Student: The target is a Rap1a immunity protein domain-containing protein from a Gammaproteobacteria bacterium: MRRKGLLKWTLAALLISSAHSAKALNATRCVFLAKAYEFHLQDPATLSQSQAFDAAFFLGYVAGFVGAERSFTLPRESTLADWADIVGRFAKTHPELHDRSRAECVFKALTEAFQQA

The starting design is a 92-residue minibinder: NPERTVELVLDELQKIYLKAAGKDKKLRKKINKTFDKAYDFFDDFFDEIEKLGDDLDEEEEALITRIAMGAINALIGTVFSELRKAREDNNQ

The two are predicted to dock like this:
């Protein structure tokens, strides 16, 4: 284990997470998913650093939600990219839901895509 | 499980940035090296978390995930700067 390297990265991560959390207050809403998905689709070289953070946070949120939620059956061989597309397209095509929580939108999107009946 | 979440995110981001780098072998090598360092960092990070025990509550897991995502975003910022520099050099 490289104990000294871990401490440096942990301190850097805490500082960045605090700043990102403050700027991401609107990220609790479904509209965040639609906007971040658009950044995710773009060439990353064209994004601002804030836009790149939002796209990465979106991927992490979807991955974390899928890891915690077990009420639906995922297709064999599905990937984070597949889940992100489902969630992002759902948020883009349902602007009436944009003021709802992003957790509700992720759940609705994945339930619609993977529910059998 | 925060460790699996980080692995999925790093794998997908690495694919995205390699696609953006295209055929630039020097940039692709730098991207791969940067992500190798990120994987090593998180290996060490989750090894330290494991020493805290197996029974982390939901608040503790959420904090760890937020810290990990912040670290990922910092590393993405590094790679992002290199992609922009390469694009500017190619457009001269």
């Amino acid at each position: 284990m490289r104990r000294k390297g871990l401490l440096k990265w942990t301190l850097a991560a805490l500082l960045i997470s605090s700043a990102h959390s403050a700027k991401a207050l609107n990220a609790t809403r479904c509209v965040f998913l639609a906007k971040a998905y658009e950044f995710h689709l773009q060439d990353p070289a064209t994004l601002s650093q804030s836009q790149a953070f939002d796209a990465a946070f979106f991927l992490g949120y979807v991955a974390g939600f899928v890891g915690a939620e077990r009420s639906f059956t995922l297709p064999r061989e599905s990937t984070l990219a597949d889940w992100a597309d489902i969630v992002g397209r759902f948020a883009k095509t349902h602007p009436e839901l944009h003021d709802r929580s992003r957790a509700e939108c992720v759940f609705k999107a994945l339930t619609e895509a993977f529910q059998q009946a | 499980n925060p460790e699996r979440t980080v692995e999925l995110v790093l794998d997908e981001l690495q694919k995205i940035y390699l696609k953006a780098a295209g055929k630039d072998k020097k940039l692709r090598k730098k991207i791969n090296k940067t992500f190798d360092k990120a994987y090593d960092f998180f290996d060490d990070f989750f090894d330290e978390i494991e020493k805290l025990g197996d029974d982390l509550d939901e608040e503790e897991e959420a904090l760890i995930t937020r810290i990990a995502m912040g670290a990922i975003n910092a590393l993405i910022g590094t790679v992002f700067s290199e992609l922009r520099k390469a694009r500017e050099d190619n457009n001269q």

Where do they meet?

Tutor: The binder's first and third helices lie against a mostly helical site. It includes a nonpolar stretch of the target, with Phe53, Ala56, Leu59 and Ala63, and a more polar edge from Asp43 to Gln49. All structures and outcomes here are computed, so better and worse reflect predicted scores, not measured affinities. Each mutant is compared with the parent sequence, the best design so far.

Student: What happens with alanine in place of the binder's Ile16 and tyrosine in place of its Asp40?

Tutor: That mutant is predicted to bind worse. Ile16, in the first helix, rests on the target's Pro44, while Asp40, in the second, has no steady partner. The mutant cannot be placed reliably, and either swap could be responsible.

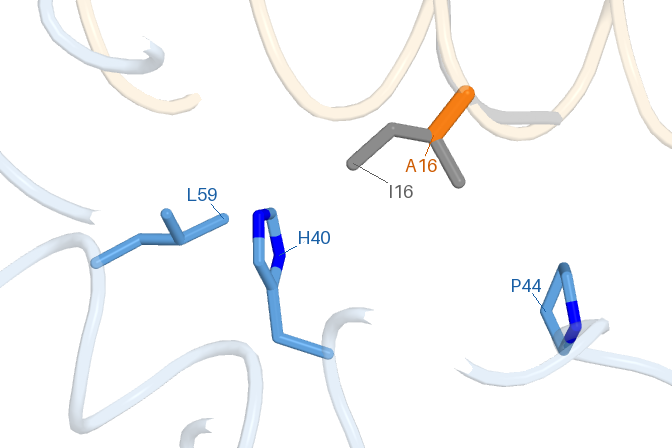
Alanine in place of Ile16, laid onto the parent's pose near the target's His40, Pro44 and Leu59, with the old side chain gray, the new one orange and target residues blue. Each close-up shows one of several predicted models, with close polar atoms joined by dashes; some don't hold up in repeat predictions, and the text doesn't count them.

Student: And tryptophan in place of Asp40, alone?

Tutor: It is inferior by the score, and its pose is uncertain. A small acid becomes a large aromatic, but Asp40 has no lasting target contact to lose, so the contacts leave this unexplained.

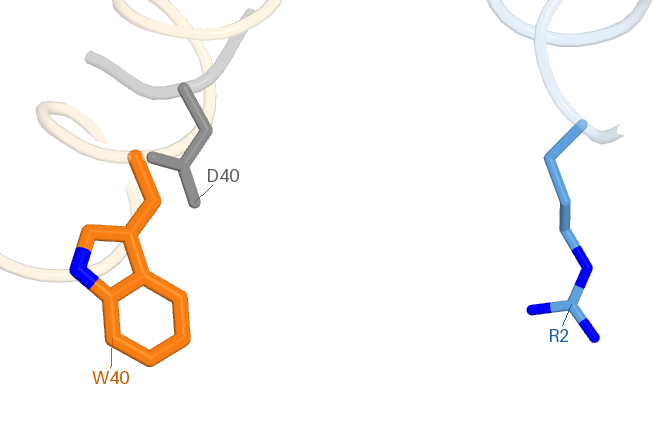
Tryptophan in place of Asp40, shown with the target's Arg2.

Student: What about valine in place of Ile16?

Tutor: Predicted binding is worse, with no dependable placement. Valine keeps the branching but is a carbon shorter, so isoleucine's reach may matter for covering the target's Pro44.

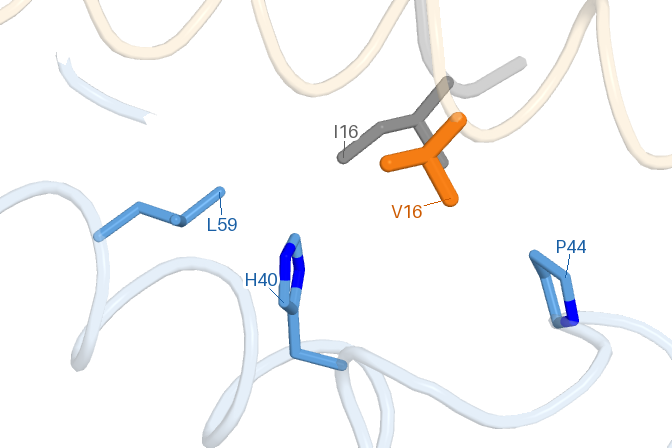
Valine in place of Ile16, with the target's His40, Pro44 and Leu59.

Student: Suppose we have phenylalanine in place of Leu8 and histidine in place of Phe80.

Tutor: The pair is inferior by the score. Leu8, in the first helix, touches the target's Ala63, and Phe80, in the third, lies along its Pro44, Ala45, Leu47, Ser48 and Gln49. Both contacts are altered at once and the mutant's position is unclear, so the blame cannot be divided.

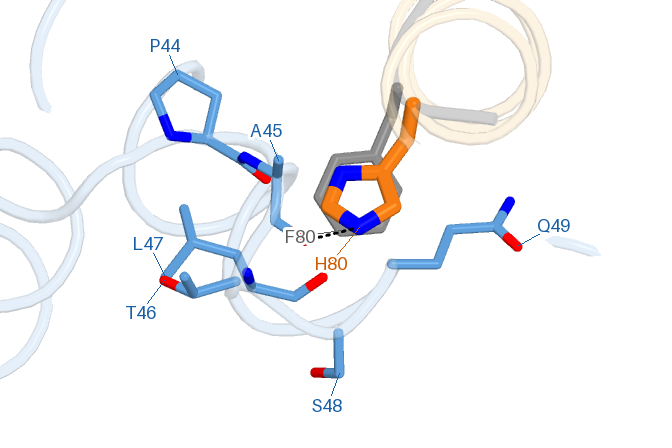
Histidine in place of Phe80, beside target residues Pro44 through Gln49.

Student: How does glutamate in place of Tyr17 fare?

Tutor: It is predicted to bind worse, and no clear arrangement emerges. Tyr17 also lies against the target's Pro44. Aromatic rings pair well with proline, and a charged carboxylate is probably a poor substitute.

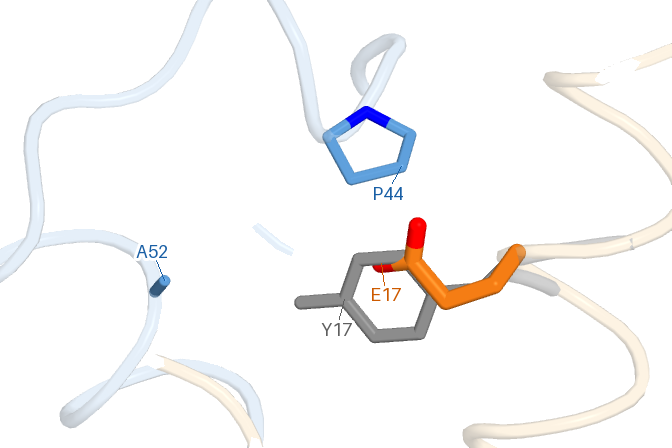
Glutamate in place of Tyr17, laid onto the parent's pose near the target's Pro44 and Ala52.

Student: And glutamine in place of Gly70?

Tutor: This mutant is predicted to bind better and becomes the parent sequence. Gly70, in the third helix, has no steady contact, whereas glutamine reaches the target's own Ile16. The binder shifts, and its Phe80 leaves the target's Pro44. The added contact may help, as may replacing a flexible glycine within a helix.

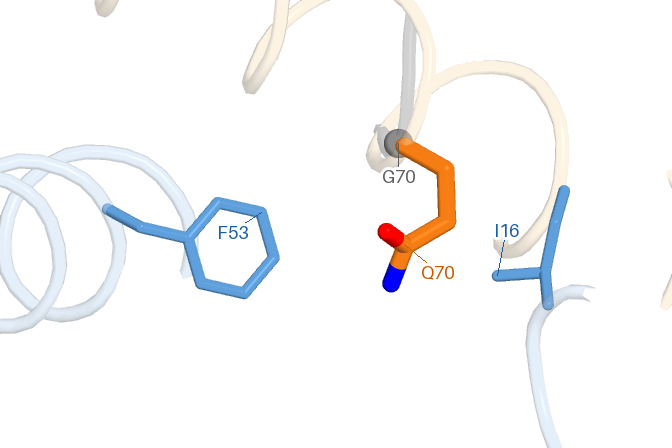
Glutamine in place of Gly70, with the old binder laid onto the new pose and the target's Ile16 and Phe53 drawn.

Student: What does glycine in place of Arg87 do?

Tutor: The result is far inferior by the score. Arg87, late in the third helix, forms a salt bridge with the target's Asp43 and leans on its Ala45. Glycine can do neither and may loosen the helix, which could explain why the pose becomes unreliable.

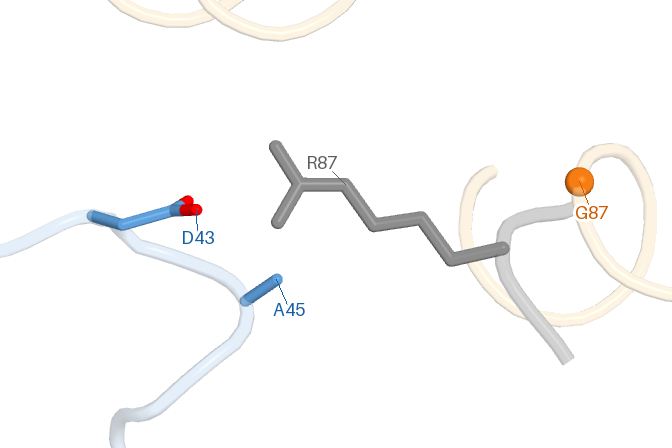
Glycine in place of Arg87, laid onto the parent's pose by the target's Asp43 and Ala45.

Student: And aspartate in place of Arg84?

Tutor: It is predicted to bind much worse, without a settled pose. Arg84, a turn before Arg87, sits against the target's Ala45 in this parent. Aspartate is shorter and oppositely charged, which plausibly suits neither that contact nor the neighborhood of the target's Asp43.

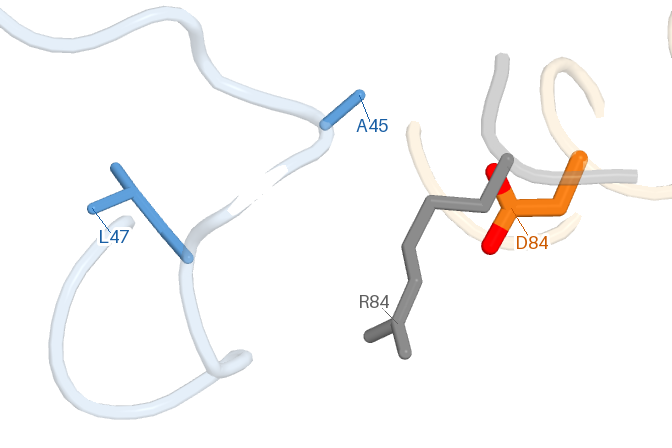
Aspartate in place of Arg84, laid onto the parent's pose near the target's Ala45 and Leu47.

Student: What about phenylalanine in place of Thr5?

Tutor: By the score, it is far inferior. Thr5, early in the first helix, now lies on the target's Gly60. Glycine lets a helix approach closely, so a large ring may not fit, though the mutant's placement is too doubtful to confirm a clash.

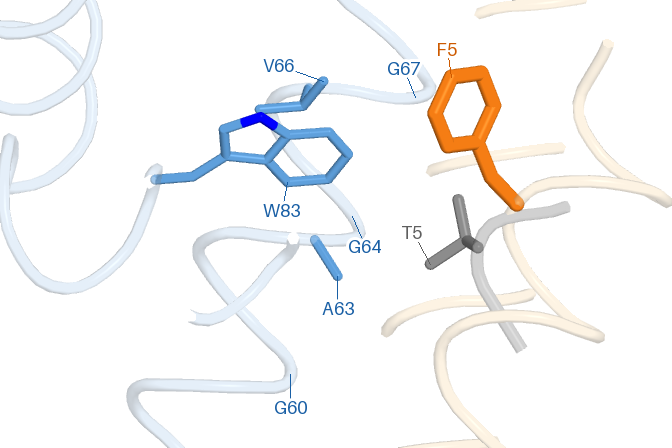
Phenylalanine in place of Thr5, with target residues including Gly60, Ala63, Gly64 and Trp83.

Student: How about serine in place of Glu12?

Tutor: Predicted binding is much worse, and the model cannot settle on a position. Although charged, Glu12 packs from the first helix against the target's Leu59 and Ala81. Serine probably lacks the length to do that.

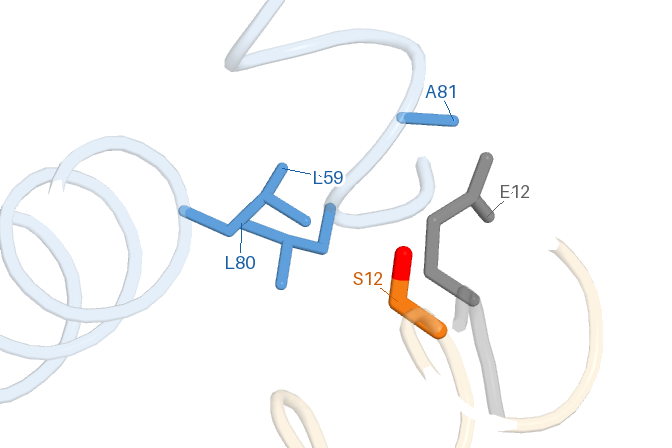
Serine in place of Glu12, with the target's Leu59, Leu80 and Ala81.

Student: And tryptophan in place of Phe80?

Tutor: This is far inferior by the score. Phe80 lies against the target's Ser48 and Gln49 here, and with tryptophan there is no trustworthy pose. The larger, rigid ring may be hard to accommodate beside that loop.

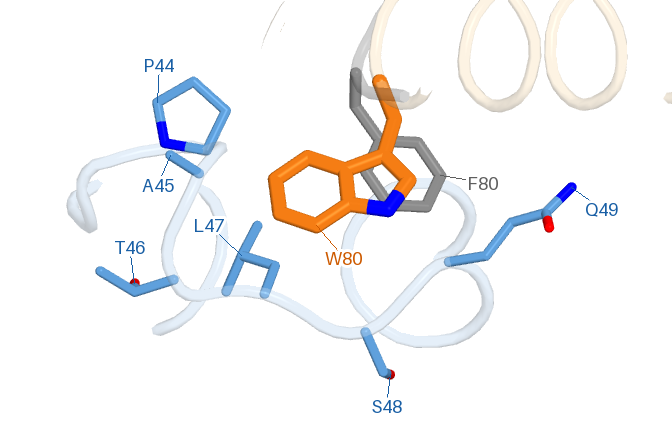
Tryptophan in place of Phe80, laid onto the parent's pose along target residues Pro44 through Gln49.

Student: What of phenylalanine in place of Leu8, by itself?

Tutor: It is predicted to bind much worse, with its placement in doubt. Leucine's contact with the target's Ala63 may leave too little room for a ring. This swap is therefore harmful alone in this parent, which leaves the earlier histidine's effect unknown.

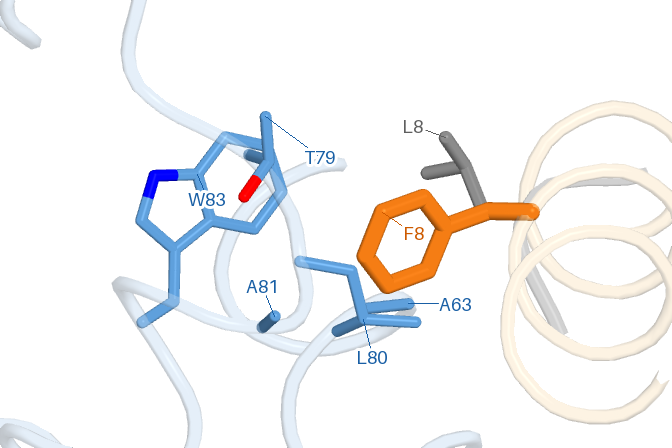
Phenylalanine in place of Leu8, laid onto the parent's pose near the target's Ala63, Leu80 and Trp83.

Student: And methionine in place of Gln70?

Tutor: That is inferior by the score, so glutamine stays. Methionine touches the target's Ala19 instead of its Ile16. The contacts do not show why this is worse, but a greasier side chain is evidently no automatic gain.

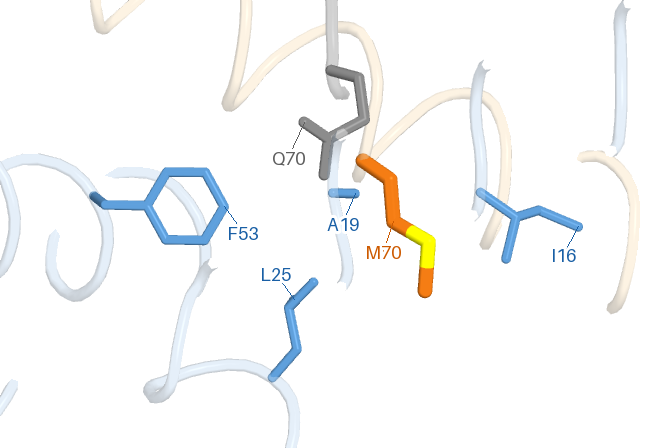
Methionine in place of Gln70, with the target's Ile16, Ala19, Leu25 and Phe53.

Student: What happens with tryptophan in place of Asn73 and lysine in place of Arg84?

Tutor: The mutant is predicted to bind much better, and both swaps enter the parent sequence. Asn73, in the third helix, touches the target's Phe53, while tryptophan meets its Phe57. Lys84 keeps arginine's contact with the target's Ala45 and adds hydrogen bonds to the backbone of Ala45 and Leu47. The binder moves, and its Phe80 gains the target's Ala52. Aromatic packing and backbone bonding could both contribute, but neither swap is tested alone.

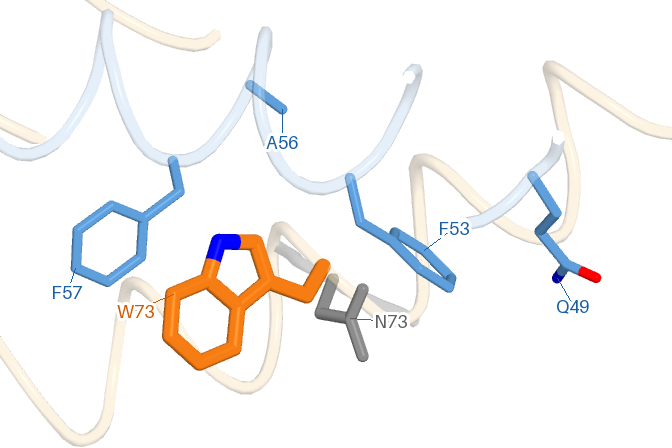
Tryptophan in place of Asn73, with the target's Gln49, Phe53, Ala56 and Phe57.

Student: And arginine in place of Phe80?

Tutor: It is far superior by the score and is carried forward. In the parent, Phe80 packs against the target's Leu47, Ser48, Gln49 and Ala52. Arginine still lies along Ser48 and Gln49, but also hydrogen bonds to Gln49 and to the backbone of Pro44 and Leu47. A flexible donor seems to suit this edge, whose carbonyls phenylalanine cannot satisfy.

Student: Does the rest of the interface change?

Tutor: Yes, the pose shifts again. The binder's Met69 trades the target's Gly60 for Phe57, its Ile72 gains Phe53, and its Leu8 loses Trp83. Its Trp73 leaves Phe57 and gains a backbone hydrogen bond with the target's Gln49.

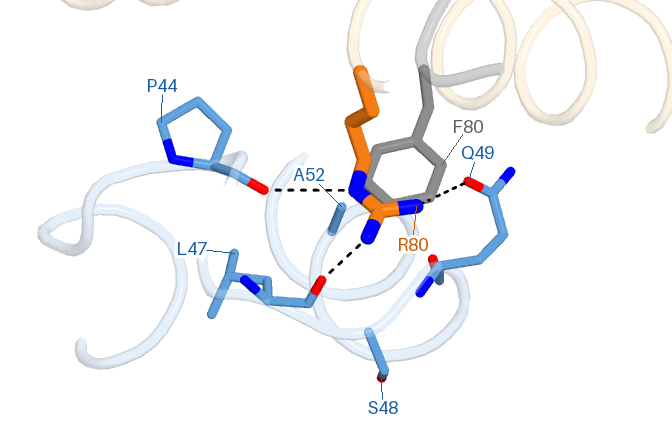
Arginine in place of Phe80, with the target's Pro44, Leu47, Ser48, Gln49 and Ala52.

Student: What about valine in place of Ile76?

Tutor: It is predicted to bind about as well, and the parent sequence stays. Ile76, in the third helix, touches the target's Ala52 and Phe53, and valine keeps only Ala52. The binder's Arg80 loses its bond to the Pro44 backbone but gains contact with Ala52, while its Leu83 reaches Pro44. These changes may roughly cancel.

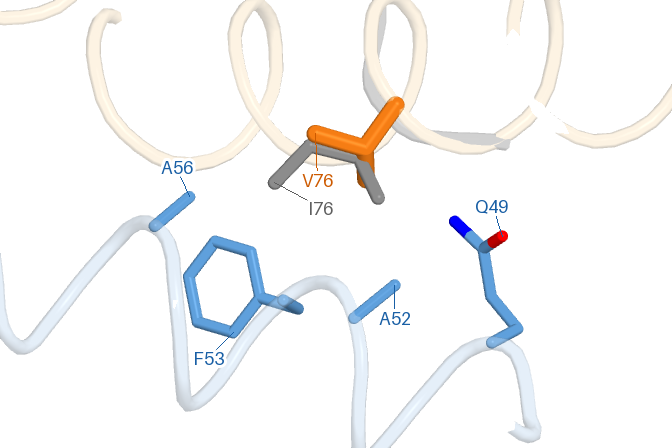
Valine in place of Ile76, with the old binder laid onto the new pose and the target's Gln49, Ala52, Phe53 and Ala56 drawn.

Student: Which design is best overall?

Tutor: The one carrying Gln70, Trp73, Arg80 and Lys84. It is predicted to bind much better than the starting design, and its modelled interface is confident. Its sequence is: NPERTVELVLDELQKIYLKAAGKDKKLRKKINKTFDKAYDFFDDFFDEIEKLGDDLDEEEEALITRIAMQAIWALIGTVRSELKKAREDNNQ

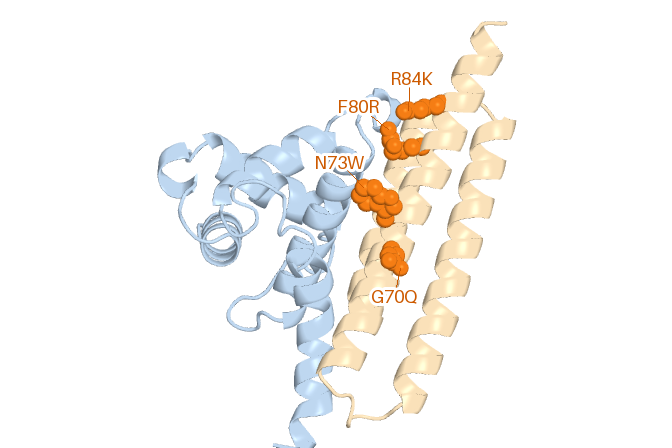
The final complex, with the target pale blue, the binder pale orange and the side chains that differ from the start as orange spheres.

Student: So what does this target want from a binder?

Tutor: At the polar edge, the predictions favor long, positively charged side chains on the third helix. The binder's Arg80 bonds to the target's backbone and Gln49, its Arg87 pairs with Asp43, and its Lys84 rests on Ala45. Nearby, they favor nonpolar packing around the target's Phe53 from binder residues Met69, Ile72, Trp73 and Ile76, with valine tolerated at 76. Lys84 and Trp73 are supported only as a pair. Glutamine is preferred to glycine or methionine at 70, although it has no steady contact in the final model.

On the first helix, the predictions favor keeping Thr5 and Leu8 modest in size against the target's Ala63, Glu12 long enough to reach its Leu59 and Ala81, and Ile16 and Tyr17 over its Pro44. They disfavor phenylalanine at 5 or 8, tryptophan at 40 or 80, shorter side chains at 12 or 16, an acid at 17 or 84, and glycine at 87.